Mutations in a minibinder designed against NEURL4

The target is human Neuralized-like protein 4 (NEURL4).

Target sequence: TLEFLENHGKNILLSNGNRTATRVASYNQGIVVINQPLVPQLLVQVRIDFLNRQWTSSLVLGVITCAPERLNFPASACALKRAAWLLRGRGVFHNGLKICEKFGPNLDTCPEGTILGLRLDSSGGLHLHVNGVDQGVAVPDVPQPCHALVDLYGQCEQVTIVNP

Starting minibinder sequence: DELERKIEEIIYRAFLLVDKGELEEALELIVEAIRLAVENKDKDLLVWAIYIIANIAQELGDPELLEKVLELAEEAYELTKDPEIKKLIEYLEKDL

Co-folded model of the target and the binder:
């Protein structure tokens, strides 16, 4: 039932019942959004399927709180200036501003096969999971409703939604 | 490839300067990045850079700059015929 929305970055091809997103060109234009908002009981997980190590940066993971169906996406998630909380590298960003220098593992070094998860806790805290292990609260109070977002940036060329 | 990475780094530096409120310095960088992206025919980097310069224009409160950003986006559309640039133009017009 979890799928990537049809509204996505220009370089994305959806497949596997819209559960797999592939960036088929360039290094950017790879934003995808999960079709259902996060709720406390929902763990949204994606597996990194393919990486191209010629790039130094990799995928961005996070949430948006605006309605995603008609959103005009920029070339990369880091250019989102409203309603976005993003994990990139080891940092946490809100609307283009770094708000935490170091949280969790470095996303730029995650290998193929890594399963990355997002969920909200009962207090509205956004948790990152890595291979089933809760890394703690990245953002303490995310407004709801919000949708999980993945930017297949740089190294990251394919991800697949996986069930918990 | 190496030039594309250089352009991306310039855009990211401008993005960070916007976050710090160093808008005039960010503008200088992003104008250079736009020039390079056009020369390299890199429409994806051009779109990103145009979003950043639009944000700078809004923060500066400079309607003349915002109109120039729209002109740049229209010229980029004529050059590329990329429908994403057309959507960007529509977005910018809503902010006027």
């Amino acid at each position: 039932t979890l799928e990537f929305l049809e509204n996505h970055g220009k370089n994305i091809l959806l497949s596997n019942g819209n559960r797999t997103a592939t960036r088929v060109a360039s290094y950017n234009q790879g934003i995808v959004v999960i079709n259902q908002p996060l709720v406390p009981q929902l763990l949204v997980q994606v597996r990194i399927d393919f990486l191209n190590r010629q790039w130094t940066s990799s995928l961005v993971l996070g949430v948006i709180t605006c309605a995603p169906e008609r959103l005009n996406f920029p070339a990369s998630a880091c250019a989102l200036k409203r309603a976005a909380w993003l994990l990139r590298g080891r940092g946490v960003f809100h609307n283009g501003l770094k708000i935490c220098e170091k949280f969790g593992p470095n996303l730029d070094t995650c290998p193929e096969g890594t399963i990355l998860g997002l969920r909200l806790d009962s207090s509205g805290g956004l948790h990152l999971h890595v291979n089933g292990v809760d890394q703690g609260v990245a953002v303490p109070d995310v407004p709801q409703p919000c949708h999980a977002l993945v930017d297949l940036y740089g190294q990251c060329e394919q991800v697949t939604i996986v069930n918990p | 490839d190496e030039l594309e990475r250089k352009i991306e780094e310039i855009i990211y530096r401008a993005f960070l300067l916007v976050d710090k409120g160093e808008l005039e310095e960010a503008l200088e960088l992003i104008v250079e990045a736009i020039r390079l992206a056009v020369e390299n025919k890199d429409k994806d980097l051009l779109v990103w850079a145009i979003y950043i310069i639009a944000n700078i224009a809004q923060e500066l409160g400079d309607p003349e700059l915002l109109e120039k950003v729209l002109e740049l986006a229209e010229e980029a559309y004529e050059l590329t015929k990329d429908p994403e640039i057309k959507k960007l133009i529509e977005y910018l017009e809503k902010d006027l």

All structures here are computed rather than measured, so every effect on binding is a prediction.

1. The first candidate carries D19S+D82Q, which neutralizes acidic residues in helix 1 and a loop of the binder. Neither has an assignable partner, because the starting design finds no reliable position on the target. Relative to that design, the predicted binding outcome is a wash. The candidate is just as poorly placed, and the starting design remains the current lead.

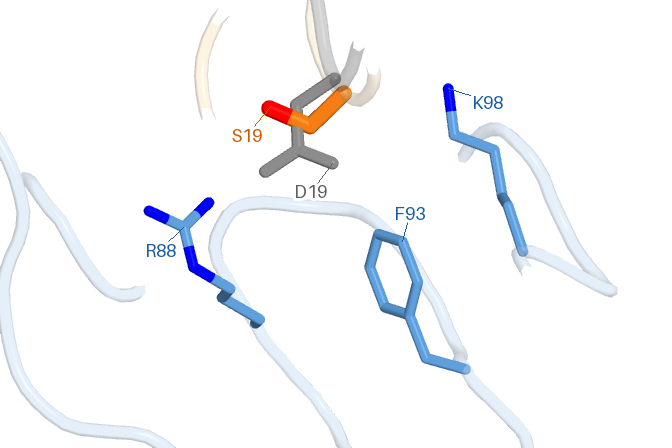
D19S near target R88, F93 and K98, with the old binder laid onto the new pose, the old side chain in gray, the new one in orange and target residues in blue. Throughout, dashed lines are the polar contacts of just the one model drawn; the text goes by what most predictions agree on, which may be fewer bonds.

2. D19L+V47T+Y91D makes a site in helix 1 hydrophobic, one in helix 3 polar and one in helix 5 acidic. Again the original residues have no dependable contacts. The predicted binding outlook is neutral. No credible complex emerges, so little can be learned about the individual positions, and the mutations are dropped.

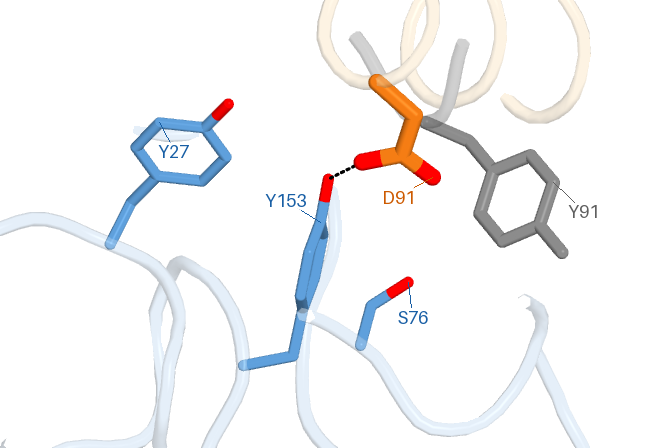
Y91D with target Y27, S76 and Y153, the old binder laid onto the new pose.

3. L16E+V18E puts glutamates in place of two hydrophobic residues of helix 1, neither with a known target partner. Predicted binding stays put. The placement remains uncertain, suggesting that added negative charge on this helix is not enough to define a binding site. The starting design is kept.

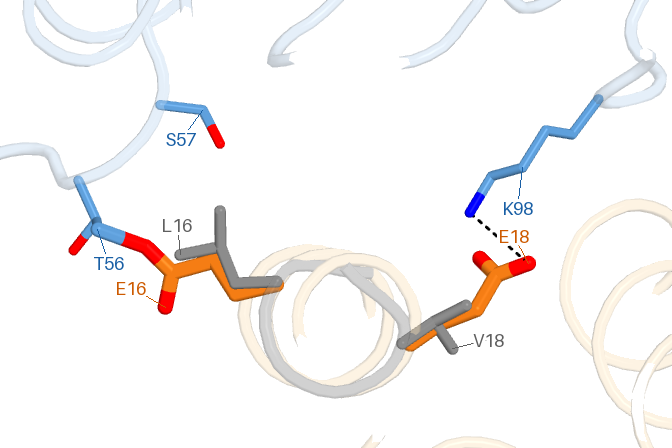
L16E+V18E with target T56, S57 and K98, the old binder laid onto the new pose.

4. L16E+D19E+K87W combines two glutamates in helix 1 with a tryptophan in helix 5, all at positions without established contacts. This variant is predicted to bind far better, and it becomes the current lead. In the now defined complex, binder E19 forms a salt bridge with target R88, binder W87 rests against target W85 and H94, and binder E16 has no lasting partner. A broad aromatic ring on one helix and a charge pair on another plausibly fix the orientation, although no single mutation can be given the credit.

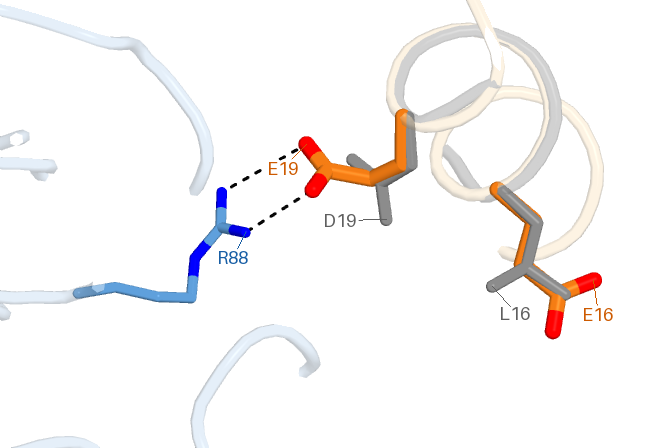
L16E+D19E with target R88, the old binder laid onto the new pose.

5. W48L shrinks a helix 3 residue that lies against target A79 and K81. The prediction for this mutation is binding much weakened relative to the current lead. The leucine still reaches target K81 but not A79. Elsewhere, binder I52 leaves target G96, binder N55 loses its hydrogen bond to the backbone of target K98, and binder E84 loses its salt bridge with target R82. The large indole probably seats helix 3 in a way that leucine cannot, and W48 is retained.

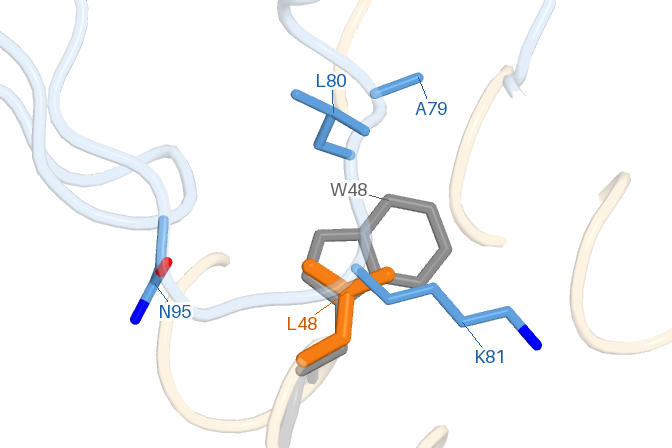
W48L beside target A79, L80, K81 and N95.

6. E19D+K43E+Q58H shortens the acid paired with target R88 and alters two binder residues in helix 3: K43, which has no persistent contact, and Q58, which hydrogen-bonds to the backbone of target K98. With these mutations, affinity is expected to increase, and all three are carried forward. Binder D19 keeps the salt bridge, while E43 and H58 hold nothing steadily. Binder Y12 now meets target C78, and binder F15 meets target F93 and G96, although packing between binder E8 and target K81 is lost, as is the salt bridge between binder E84 and target R82. Closer packing of helix 1 may outweigh the losses, but the responsible mutation is not isolated.

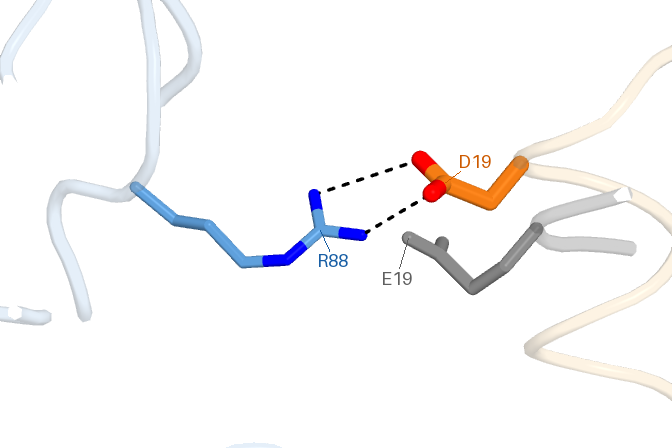
E19D beside target R88.

7. I52D+D82Q places a charge where helix 3 contacts target G96 and removes the loop charge that pairs with target R82. Against the current lead, the computed binding outcome is a large loss. The binder adopts a different pose, in which its D52 hydrogen-bonds to target Y153 and its Q82 to target K98. Burying a carboxylate against glycine would be costly, and giving up a salt bridge may add to that cost, so either mutation could disfavor the earlier arrangement. Neither is kept.

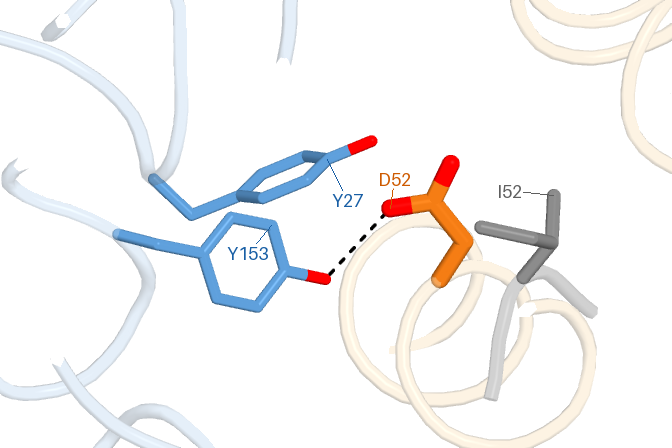
I52D with target Y27 and Y153, the old binder laid onto the new pose.

8. Y51L replaces a helix 3 tyrosine that hydrogen-bonds to target H94 and nestles against target H94, N95 and L97. The predicted binding outlook is strongly negative. The binder no longer settles into a reliable position. Leucine is hydrophobic but has neither the flat ring nor the hydroxyl, a combination that appears to suit this partly polar patch. Y51 stays.

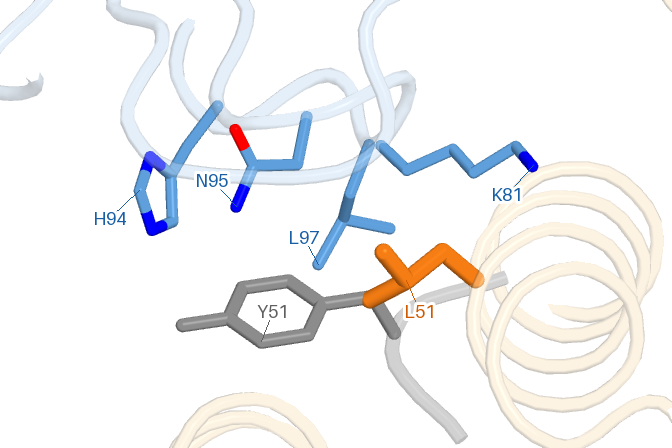
Y51L with target K81, H94, N95 and L97.

9. E8Q+H58Q neutralizes a helix 1 glutamate that forms a salt bridge with target K81, and restores glutamine where binder H58 lacks a stable partner. Modelled binding goes up, making this the current lead. Binder Q58 regains its hydrogen bond to the backbone of target K98, whereas Q8 makes no regular contact and L45 moves off target K81. The recovered bond is a plausible source of the gain, since a flexible amide suits an exposed strand backbone, but the two mutations are not separated.

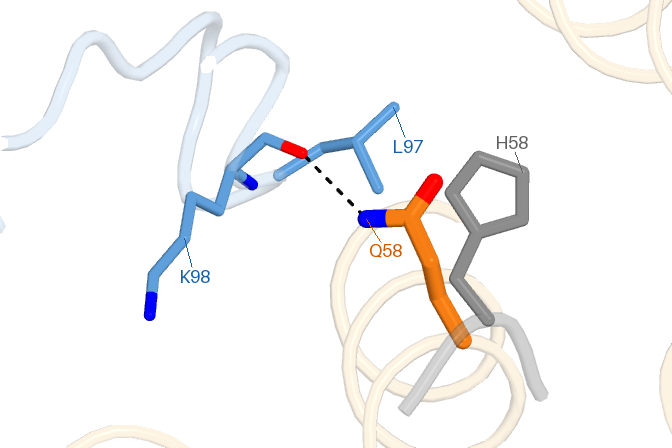
H58Q beside target L97 and K98.

10. L79R introduces a positive charge in helix 4, where the leucine has no consistent contact with the target. The variant is predicted to bind about as well as the current lead. The arginine also finds no partner, and binder L45 returns to target K81 without evident benefit. The position probably tolerates the change because it lies outside the interface. The mutation is not adopted.

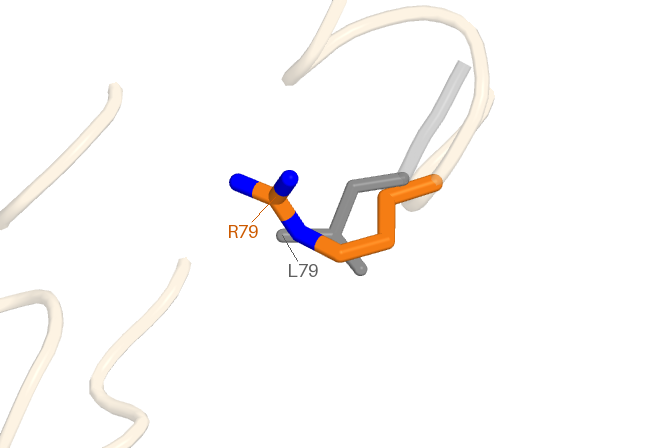
L79R, with no target residue close enough to be drawn.

11. Q8E+E59A+L79R changes the binder's unengaged Q8 and L79 together with E59 of helix 3, which pairs with target K98 but also sits near the like charge of target E101. The predicted call is weakened binding, and the current lead stands. Binder E8 recovers its salt bridge with target K81, while A59 and R79 make no sustained contact. Binder L45 and W87 gain packing on target K81 and L97, respectively. Because L79R alone is about neutral, the likelier causes are the lost pairing with target K98, the return of glutamate at binder position 8, or both.

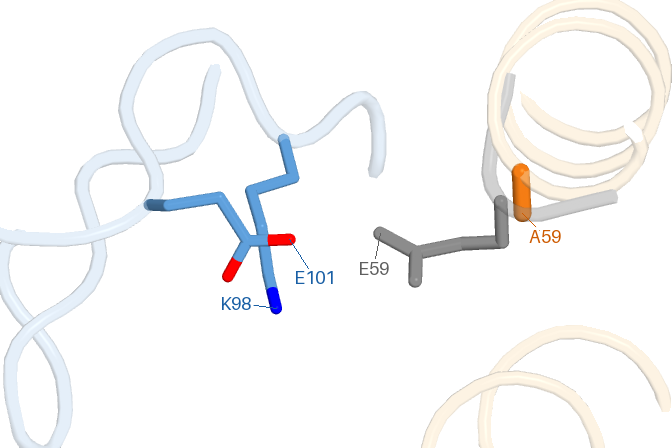
E59A beside target K98 and E101.

12. Q8E+F15L alters two residues of helix 1: Q8, which has no steady partner, and F15, whose ring lies among target C78, R88, F93 and G96. With this pair, affinity is expected to decrease sharply, and the candidate is set aside. Binder L15 only grazes target C78. Binder Y12 loses target C78, and binder I52 and N55 lose their hold on target G96. A salt bridge from binder E8 to target K81, with packing there by E8 and L45, does not compensate. The pattern suggests that the phenyl ring supports its neighbors' contacts, although F15L is not tested alone.

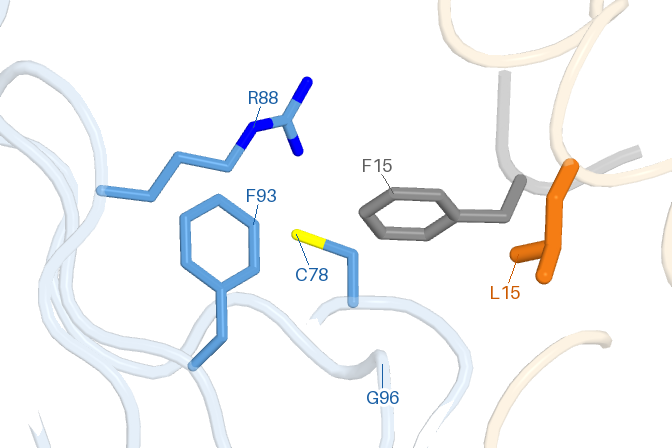
F15L among target C78, R88, F93 and G96.

13. D44E lengthens by one methylene a helix 3 acid that forms a salt bridge with target R82. Compared with the current lead, the predicted binding outcome is a slight gain, and the mutation is carried forward. Binder E44 preserves the salt bridge and also lies along target K81 and R82, while binder L45 again meets target K81. The extra reach probably adds a little packing without sacrificing the charge pair.

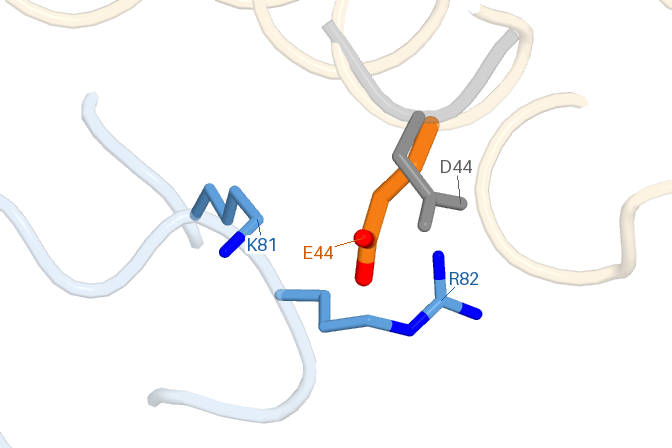
D44E beside target K81 and R82.

14. L88I substitutes an isomer for a helix 5 leucine that only brushes target L97. The computed binding outlook is strongly negative, so L88 is retained. The candidate has no trustworthy placement, a result that so marginal a contact does not explain. Isoleucine branches closer to the backbone and might disturb the helix or its packing within the binder, but this is conjecture.

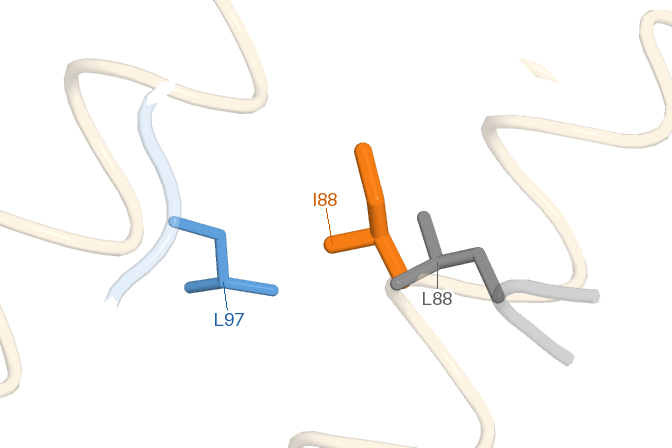
L88I beside target L97.

15. E84L puts a hydrophobic side chain in place of a helix 5 glutamate that leans on target R82 and hydrogen-bonds to target H94, N95 and the backbone of A83. This variant is predicted to bind far worse and is discarded. The leucine keeps only the packing against target R82. Across the interface, binder Y12 loses target C78, and binder F15 loses target R88 and F93. The carboxylate's hydrogen bonds, which a leucine side chain cannot make, probably help to orient the whole binder.

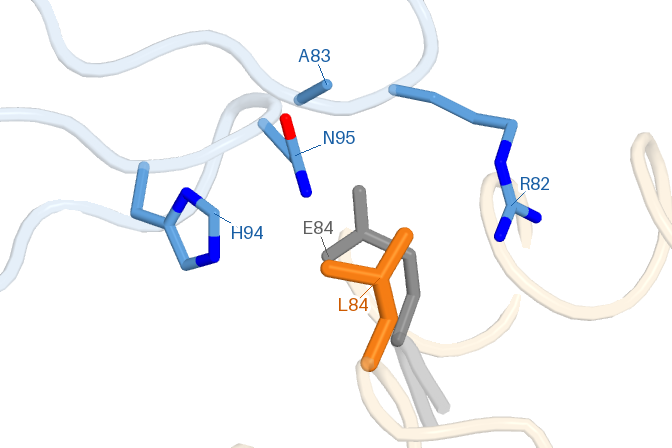
E84L beside target R82, A83, H94 and N95.

The best design overall is candidate 13, which is predicted to bind far better than the starting design, through a well-defined interface. Its net mutations are E8Q+L16E+K43E+D44E+K87W, since binder positions 19 and 58 return to their original residues.

Final sequence: DELERKIQEIIYRAFELVDKGELEEALELIVEAIRLAVENKDEELLVWAIYIIANIAQELGDPELLEKVLELAEEAYELTKDPEIKWLIEYLEKDL

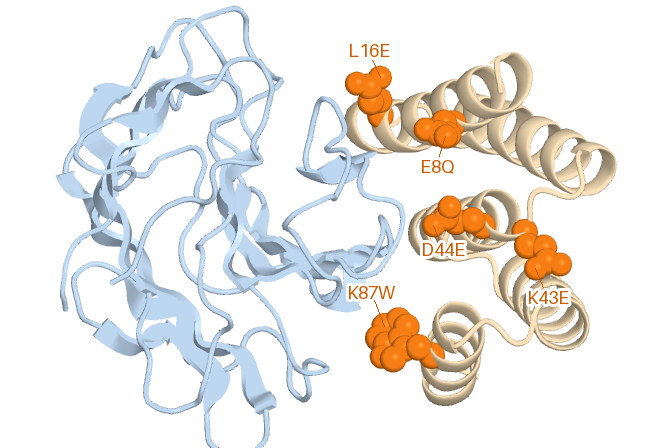
The whole final complex, with the target in pale blue, the binder in pale orange and the side chains that differ from the start as orange spheres.

For this target, the predictions favor aromatic side chains on binder helices 1, 3 and 5. Binder W48 covers target A79 and K81, Y51 fits against target H94, N95 and L97, and F15 sits among target C78, R88, F93 and G96. Single mutations support W48 and Y51, whereas the evidence for F15 comes from a combination, as does that for binder W87 against target W85 and H94. Binder Y12, L45, I52 and Y91 extend the packed surface.

Around these residues, the predictions favor acids facing the target's basic side chains: binder D19 toward target R88, binder E44 and D82 toward target R82, and binder E59 toward target K98. Glutamate is slightly preferred to aspartate at position 44. Hydrogen bonds complete the fit, from binder E84 to target A83, H94 and N95, and from the amides of binder N55 and Q58 to the target backbone.

The predictions disfavor leucine at binder positions 48, 51, 84 and probably 15, isoleucine at 88, and possibly an acid at 52. An added salt bridge is no guarantee of improvement, since both candidates that restore binder E8, alongside other mutations, are predicted to bind worse.